# A nanobody against a hydrophobic patch of Conserved domain protein

An exposed phenylalanine sits on a strand of the target, Conserved domain protein, among isoleucine and valine side chains and just before a proline-rich loop. The starting nanobody is modelled over this patch. All structures and outcomes here come from computational prediction of the interface, not from measurement.

Target sequence, possibly one domain of the protein: MKVVVKLFGGIKSEKDFPRNEEKDLIVETEKPLTIYELIDFLSLNKKPFIVVLNGVILTNLSIQIKDGDEISLFPPIAGG

Starting nanobody: QLQLVESGGGLVQPGGSLRLSCEASGFTFSDYYMAWYRQAPGKQRELVAFISYDDDTLYADSVKGRFTISRDNAKNTVYLQMNSLRPEDTAIYYCAKISQDRSGQVTPYWGKGTPVTVSS

The two are predicted to dock like this:
Amino acid sequence: MKVVVKLFGGIKSEKDFPRNEEKDLIVETEKPLTIYELIDFLSLNKKPFIVVLNGVILTNLSIQIKDGDEISLFPPIAGG
Amino acid sequence: QLQLVESGGGLVQPGGSLRLSCEASGFTFSDYYMAWYRQAPGKQRELVAFISYDDDTLYADSVKGRFTISRDNAKNTVYLQMNSLRPEDTAIYYCAKISQDRSGQVTPYWGKGTPVTVSS
């Protein structure tokens, strides 16, 4: 399974990952992950990120990602 | 009272342009992500364009290069410039305030929508 992860608003992973020419992370795993598991795999815990999967703003982070998916992460909404 | 008021929809020929506006009130506009969604008859509401409070943007593949989302925080307004319109862009277009609940789960607030029809 291979997916592209775009990080916005200063979000940075502590792990080293390959990047494409646009500096998006290339994430490769042997088995499918949920969005929850992907965020943990990227070491991005503790924040309720805004997650966009293939152009859809997610309300359910238990969705399993699949090969070729594009995930964008934005910082949590301030306030609130 | 929270309000989102869309305007700028209408009937336009293929290849034409429209500019949608969404005037927001009742919240601190500059703190929130904003979006445009659309819903064609018989279809699910889909994201068209998304803009962060830092002006980062994201577009549906079907509209990339043709549509531009922008915001003016001084006017509490978000815009959608729609160029090179096609019949498949026909839909009701909704402005949305993107919010999160206490658990961090996304909770959009929807405007009433503005209809756009692209037809010769």

Residues are numbered sequentially along each chain, not by an antibody scheme. Every edit is to the binder, and each variant is built from and compared with the baseline, the best design so far.

## CDR3 and CDR2 across the patch

What does I98V+Q100L+V106T do to CDR3? Binder Ile98 rests on target Ile57, and binder Val106 on target Ile57 and Thr59. Binder Gln100 touches target Ile50 and Ile77 and hydrogen-bonds to the backbone of Pro48 and Ile77.

Result: The variant comes out far behind in the prediction and has no reliable position on the target. Leucine cannot make glutamine's side-chain hydrogen bonds, a plausible cause, although the three edits cannot be separated.

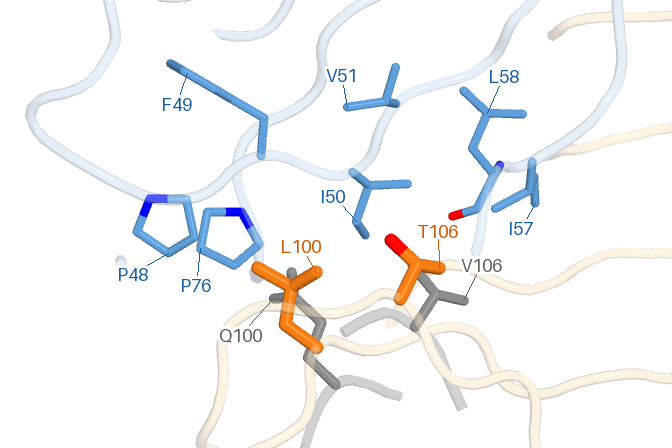
Q100L and V106T near target Pro48, Ile50 and Ile57, with old side chains gray, new ones orange and target residues blue. The close-ups each come from a single predicted structure, whose polar contacts are dashed; the discussion ignores those that don't recur across predictions.

What happens with F50L, where the binder's phenylalanine lies against target Ile57 and Phe74?

Result: This variant is predicted to bind better and becomes the baseline. Leucine keeps both contacts. Binder Asp56 gains a hydrogen bond to the backbone of target Gly9 and binder Gln100 packs against target Pro48, while binder Ser52 leaves target Phe74. A smaller hydrophobic side chain may let the neighbouring loops settle closer.

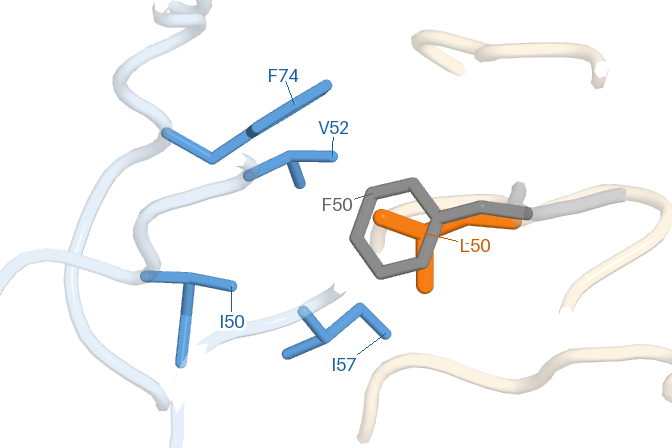
F50L among target Ile50, Val52, Ile57 and Phe74.

How does L50K fare, putting lysine where binder Leu50 meets target Ile57 and Phe74?

Result: Predicted binding is far worse, and no convincing complex forms. The likely cost is burying a charge against nonpolar side chains that cannot compensate for the water it loses.

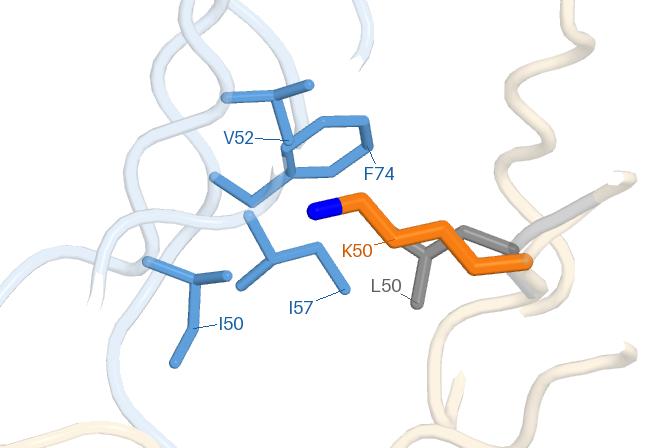
L50K, laid onto the earlier design's pose, beside target Ile57 and Phe74.

What follows from Y53F? Binder Tyr53 hydrogen-bonds to the backbone of target Pro76 and leans on Ile77.

Result: The prediction is about level, so the baseline keeps tyrosine. Phenylalanine loses the bond and only grazes target Pro75, Pro76 and Ile77. The bond seems to add little, perhaps because water can take the hydroxyl's place.

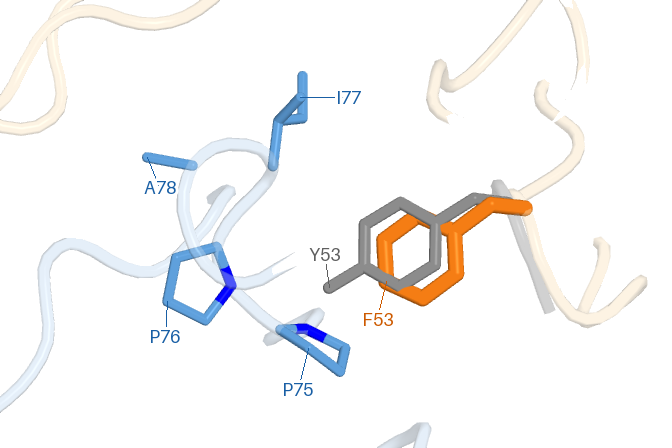
Y53F beside the target loop from Pro75 to Ala78.

What about Q100Y? Binder Gln100 bonds to the backbone of target Pro48 and Ile77, and packs against both of them and Ile50.

Result: The variant falls far behind in the prediction, with no dependable pose. A rigid ring probably cannot fit where the slender amide bridges two target loops.

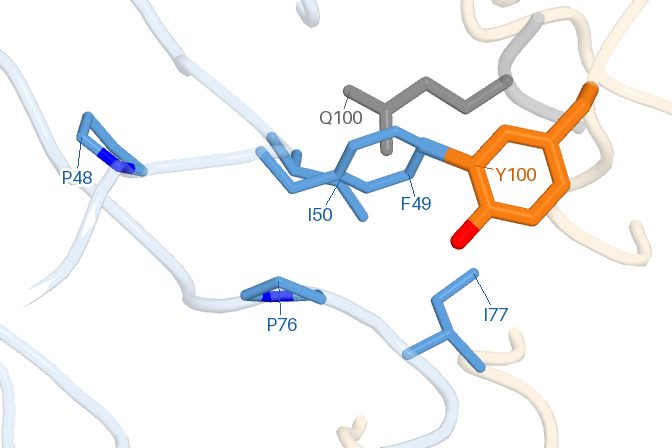
Q100Y near target Pro48, Ile50 and Ile77.

How does L58N affect the spot where binder Leu58 covers target Val52 and Phe74?

Result: It is predicted to bind far worse. Asparagine still touches both residues and adds a hydrogen bond to target Ser72, while binder Lys64 gains a salt bridge with target Glu70. These polar gains apparently cannot replace leucine's nonpolar cover of the strands.

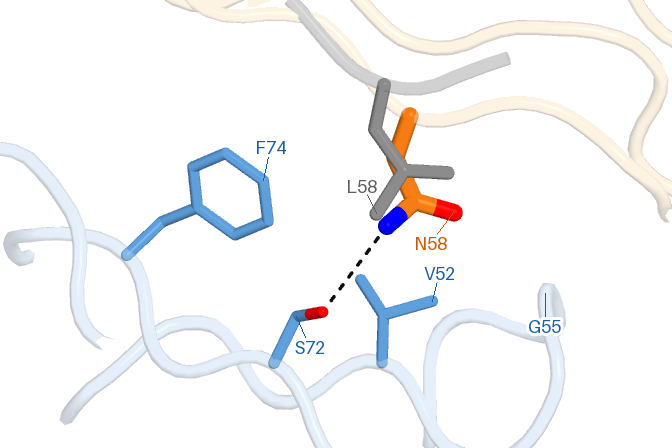
L58N with target Val52, Ser72 and Phe74.

## The CDRs around the target's proline-rich loop

What does Y33F+I98V+Q100L do? Binder Tyr33 touches target Ile50, Phe74 and Ile77 and bonds to the backbone of Pro75. Binder Ile98 meets target Ile57, and binder Gln100 bridges target Pro48 and Ile77.

Result: The combination comes out far behind in the prediction and cannot be placed with confidence. It shares I98V+Q100L with the first variant, which casts suspicion on that pair without isolating any edit.

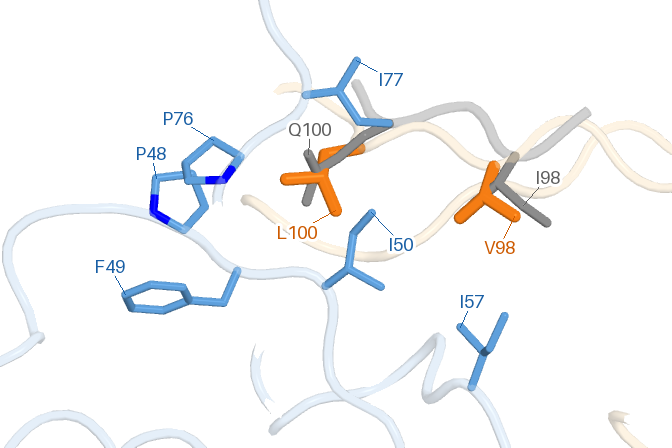
Q100L and I98V near target Pro48, Ile50, Ile57 and Ile77.

Where does Y53F+S99N+G104F land? Binder Tyr53 bonds to the backbone of target Pro76, while binder Ser99 and Gly104 only brush target Ile77 and Pro48, respectively.

Result: It lands behind the baseline in the prediction. Binder Phe104 packs against target Pro48, binder Asn99 stays marginal, and binder Phe53 loses the hydrogen bond. Since Y53F alone is neutral, the cost probably involves the CDR3 edits, perhaps through the loss of glycine's flexibility.

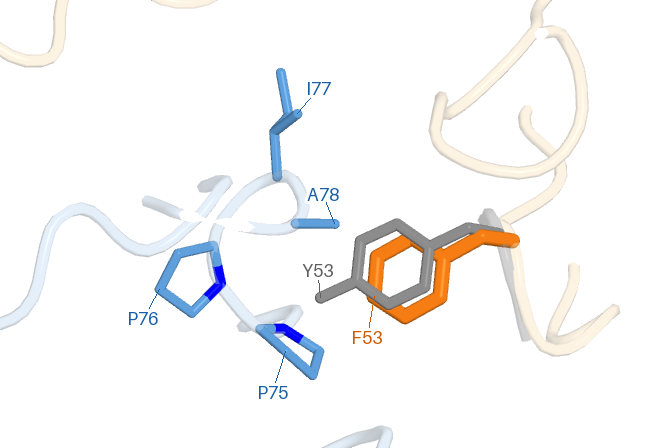
Y53F next to target Pro75, Pro76, Ile77 and Ala78.

What comes of D31I+Y32L+L50F? Binder Asp31 skims target Ile77 and Ala78, binder Tyr32 rests on target Ile77, and binder Leu50 touches target Ile57 and Phe74.

Result: Predicted binding is worse. Neither new CDR1 residue holds a steady contact, binder Phe50 keeps leucine's partners, and binder Tyr53 loses its backbone bond. Undoing F50L and uncovering target Ile77 may both contribute.

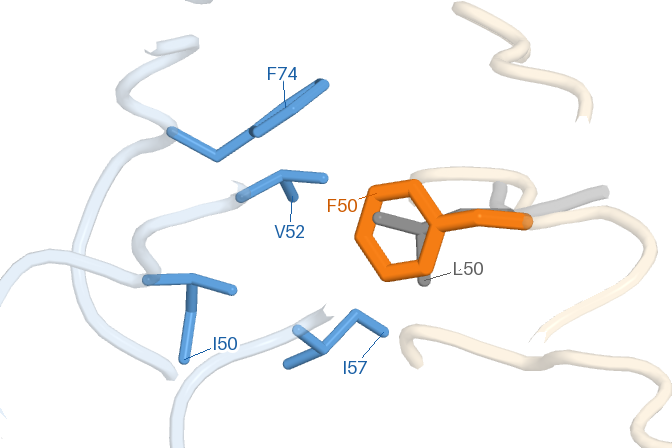
L50F facing target Ile50, Val52, Ile57 and Phe74.

## The CDR3 periphery and CDR1

What is the effect of P108Q, given that binder Pro108 has no steady contact with the target?

Result: The variant comes out ahead in the prediction and is carried forward. Glutamine makes no lasting contact either, and binder Gln100 stops packing against target Pro48 while keeping the hydrogen bond. The contacts do not explain the gain.

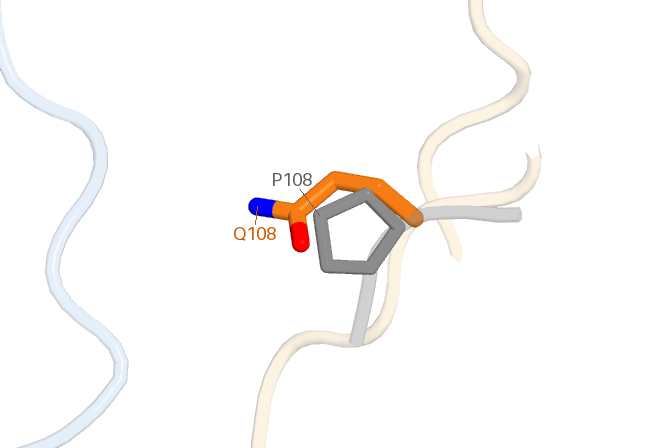
P108Q, with no target residue close enough to be drawn.

How does Y33D+Q100L+Q105R compare? Binder Tyr33 lies against target Ile50, Phe74 and Ile77. All three old residues bond to the target's backbone: Tyr33 at Pro75, Gln100 at Pro48 and Ile77, and Gln105 at Thr59.

Result: It is predicted to bind far worse, and all those bonds disappear. Binder Asp33 retains only target Ile50, binder Leu100 meets target Pro48 and Pro76, and binder Arg105 hardly reaches target Thr59. Contacts shift elsewhere too, including a new backbone bond between binder Asp31 and target Ala78. Both a charge in the hydrophobic centre and the missing glutamine bridge are plausible causes.

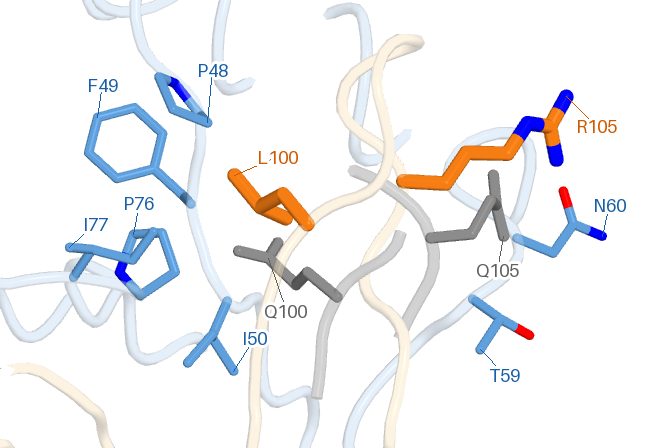
Q100L and Q105R near target Pro48, Thr59 and Pro76.

What happens with Y32M+Y33F+R102Q? Binder Tyr32 touches target Ile77. Binder Tyr33 touches target Ile50, Phe74 and Ile77 and bonds to Pro75, while binder Arg102 has no steady partner.

Result: Predicted binding is better, and all three edits join the baseline. Binder Met32 and Phe33 preserve the packing, without the bond to target Pro75, and binder Gln102 stays unengaged. Binder Ser52 regains target Phe74, while binder Ile98 loses a contact with target Ile77. No single edit can take the credit, but the ring at position 33 appears to manage without its hydroxyl.

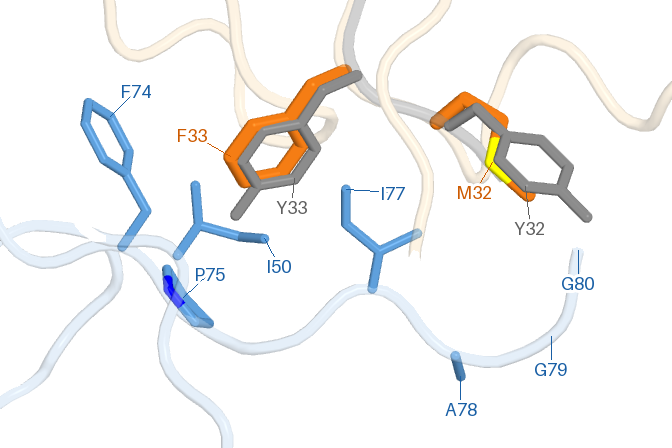
Y33F and Y32M with target Ile50, Phe74, Pro75 and Ile77.

## The hydrophobic centre and its rim

What does L50R do, with binder Leu50 now resting on target Phe74?

Result: The variant ends far behind in the prediction, without a trustworthy pose. As with lysine, a long, charged side chain seems ill suited to this nonpolar surface.

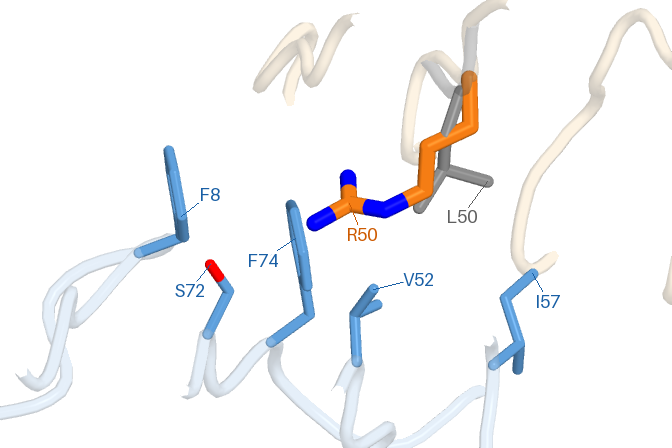
L50R, laid onto the earlier design's pose, near target Val52, Ile57 and Phe74.

How does M32L fare where binder Met32 lies against target Ile77?

Result: It is predicted to bind worse, and leucine holds no steady contact, just as in the earlier variant containing Y32L. Methionine and tyrosine both touch target Ile77, so reach probably matters here as well as hydrophobicity.

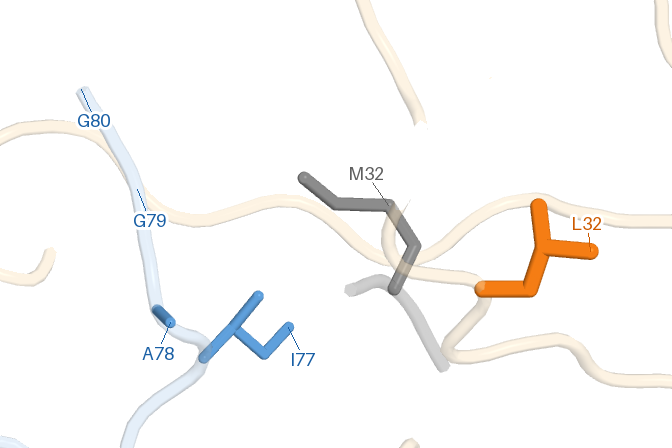
M32L beside the target's tail from Ile77 to Gly80.

What about Q105V, where binder Gln105 hydrogen-bonds to the backbone of target Thr59?

Result: Predicted binding is essentially unchanged, and glutamine stays. Valine has no stable partner, and binder Lys64 comes near the like charge of target Lys6. This bond at the rim appears dispensable.

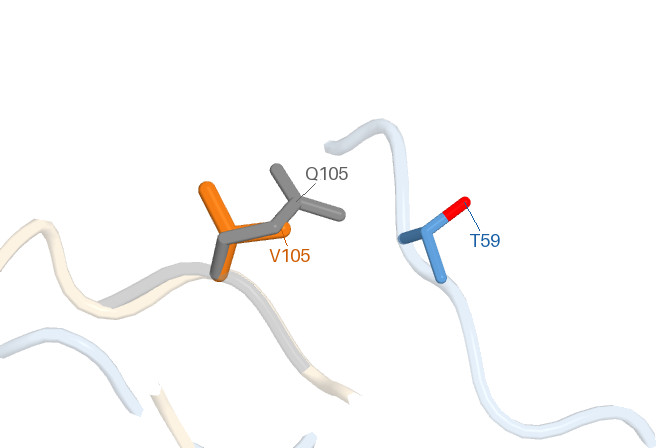
Q105V next to target Thr59.

What follows from F33Y+I98V+Q108F? Binder Phe33 sits against target Ile50, Phe74 and Ile77. Binder Ile98 packs against target Ile57, which binder Gln108 now grazes.

Result: The variant comes out behind in the prediction. Binder Tyr33 restores the bond to target Pro75 and binder Phe108 meets target Ile57, but binder Val98 scarcely reaches the target and binder Ser52 leaves target Phe74. Looser central packing may outweigh the added contacts, though no edit is isolated.

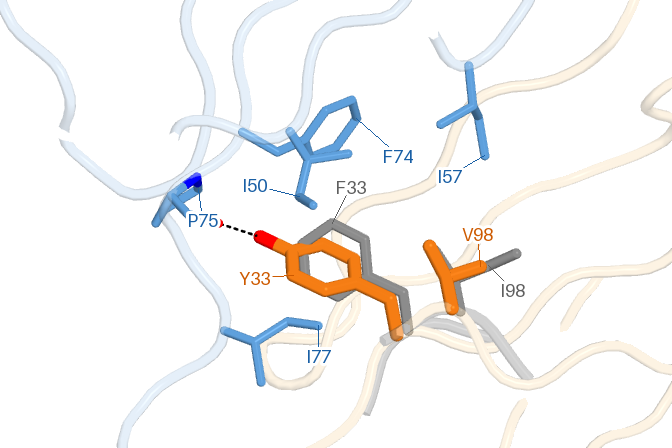
F33Y and I98V among target Ile50, Ile57, Phe74 and Pro75.

How does L58F+S99Y+Q100K compare? Binder Leu58 covers target Val52 and Phe74, and binder Ser99 brushes target Ile77 and Gly80. Binder Gln100 bridges target Pro48 and Ile77 and touches Ile50.

Result: It is predicted to bind far worse. Binder Phe58 extends its contacts to target Gly55 and Ser72, but binder Tyr99 and Lys100 only skim target Gly80 and Phe49, respectively. Binder Met32 also loses its packing, and binder Gln105 its bond. The lost bridge is a likely contributor, since every variant replacing Gln100 falls far behind.

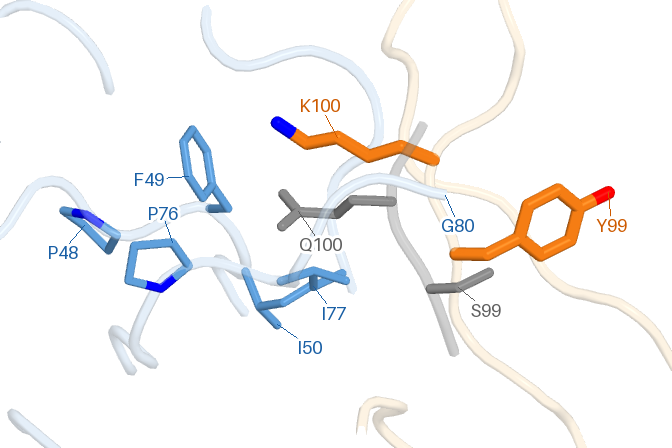
Q100K and S99Y near target Pro48, Phe49, Ile77 and Gly80.

## The whole interface

The best design overall carries Y32M+Y33F+F50L+R102Q+P108Q. It is predicted to bind far better than the starting nanobody, with a confidently modelled interface.

Final nanobody: QLQLVESGGGLVQPGGSLRLSCEASGFTFSDMFMAWYRQAPGKQRELVALISYDDDTLYADSVKGRFTISRDNAKNTVYLQMNSLRPEDTAIYYCAKISQDQSGQVTQYWGKGTPVTVSS

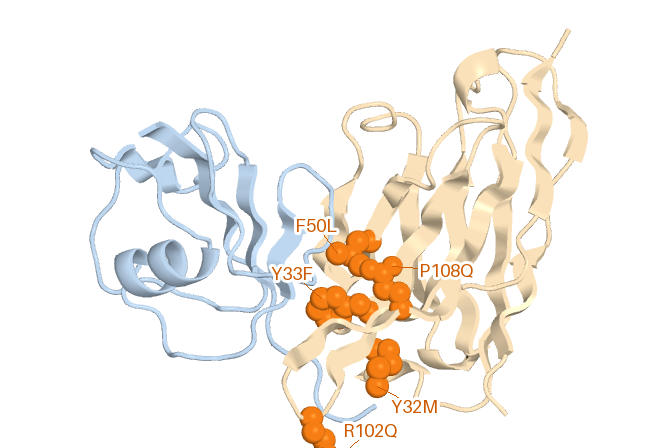
The final complex, with the target pale blue, the binder pale orange and side chains that differ from the start as orange spheres.

The predictions favor nonpolar cover for the target's Phe74 and the surrounding Ile50, Val52, Ile57 and Ile77. On the binder, that means an aromatic ring at 33, leucine at 50 and 58, and a side chain at 32 long enough to reach target Ile77, such as methionine. Binder Leu47 and Ile98 cover target Ile57, though the first is never varied and the second only in combinations.

The polar residue they favor most clearly is binder Gln100, whose amide ties two target loops together through their backbones. The hydrogen bonds from binder Tyr53 and Gln105 look optional. The predictions argue against positive charge at binder position 50, a small polar residue at 58 and replacing Gln100, and extra contacts elsewhere do not appear to make up for a disturbed hydrophobic centre.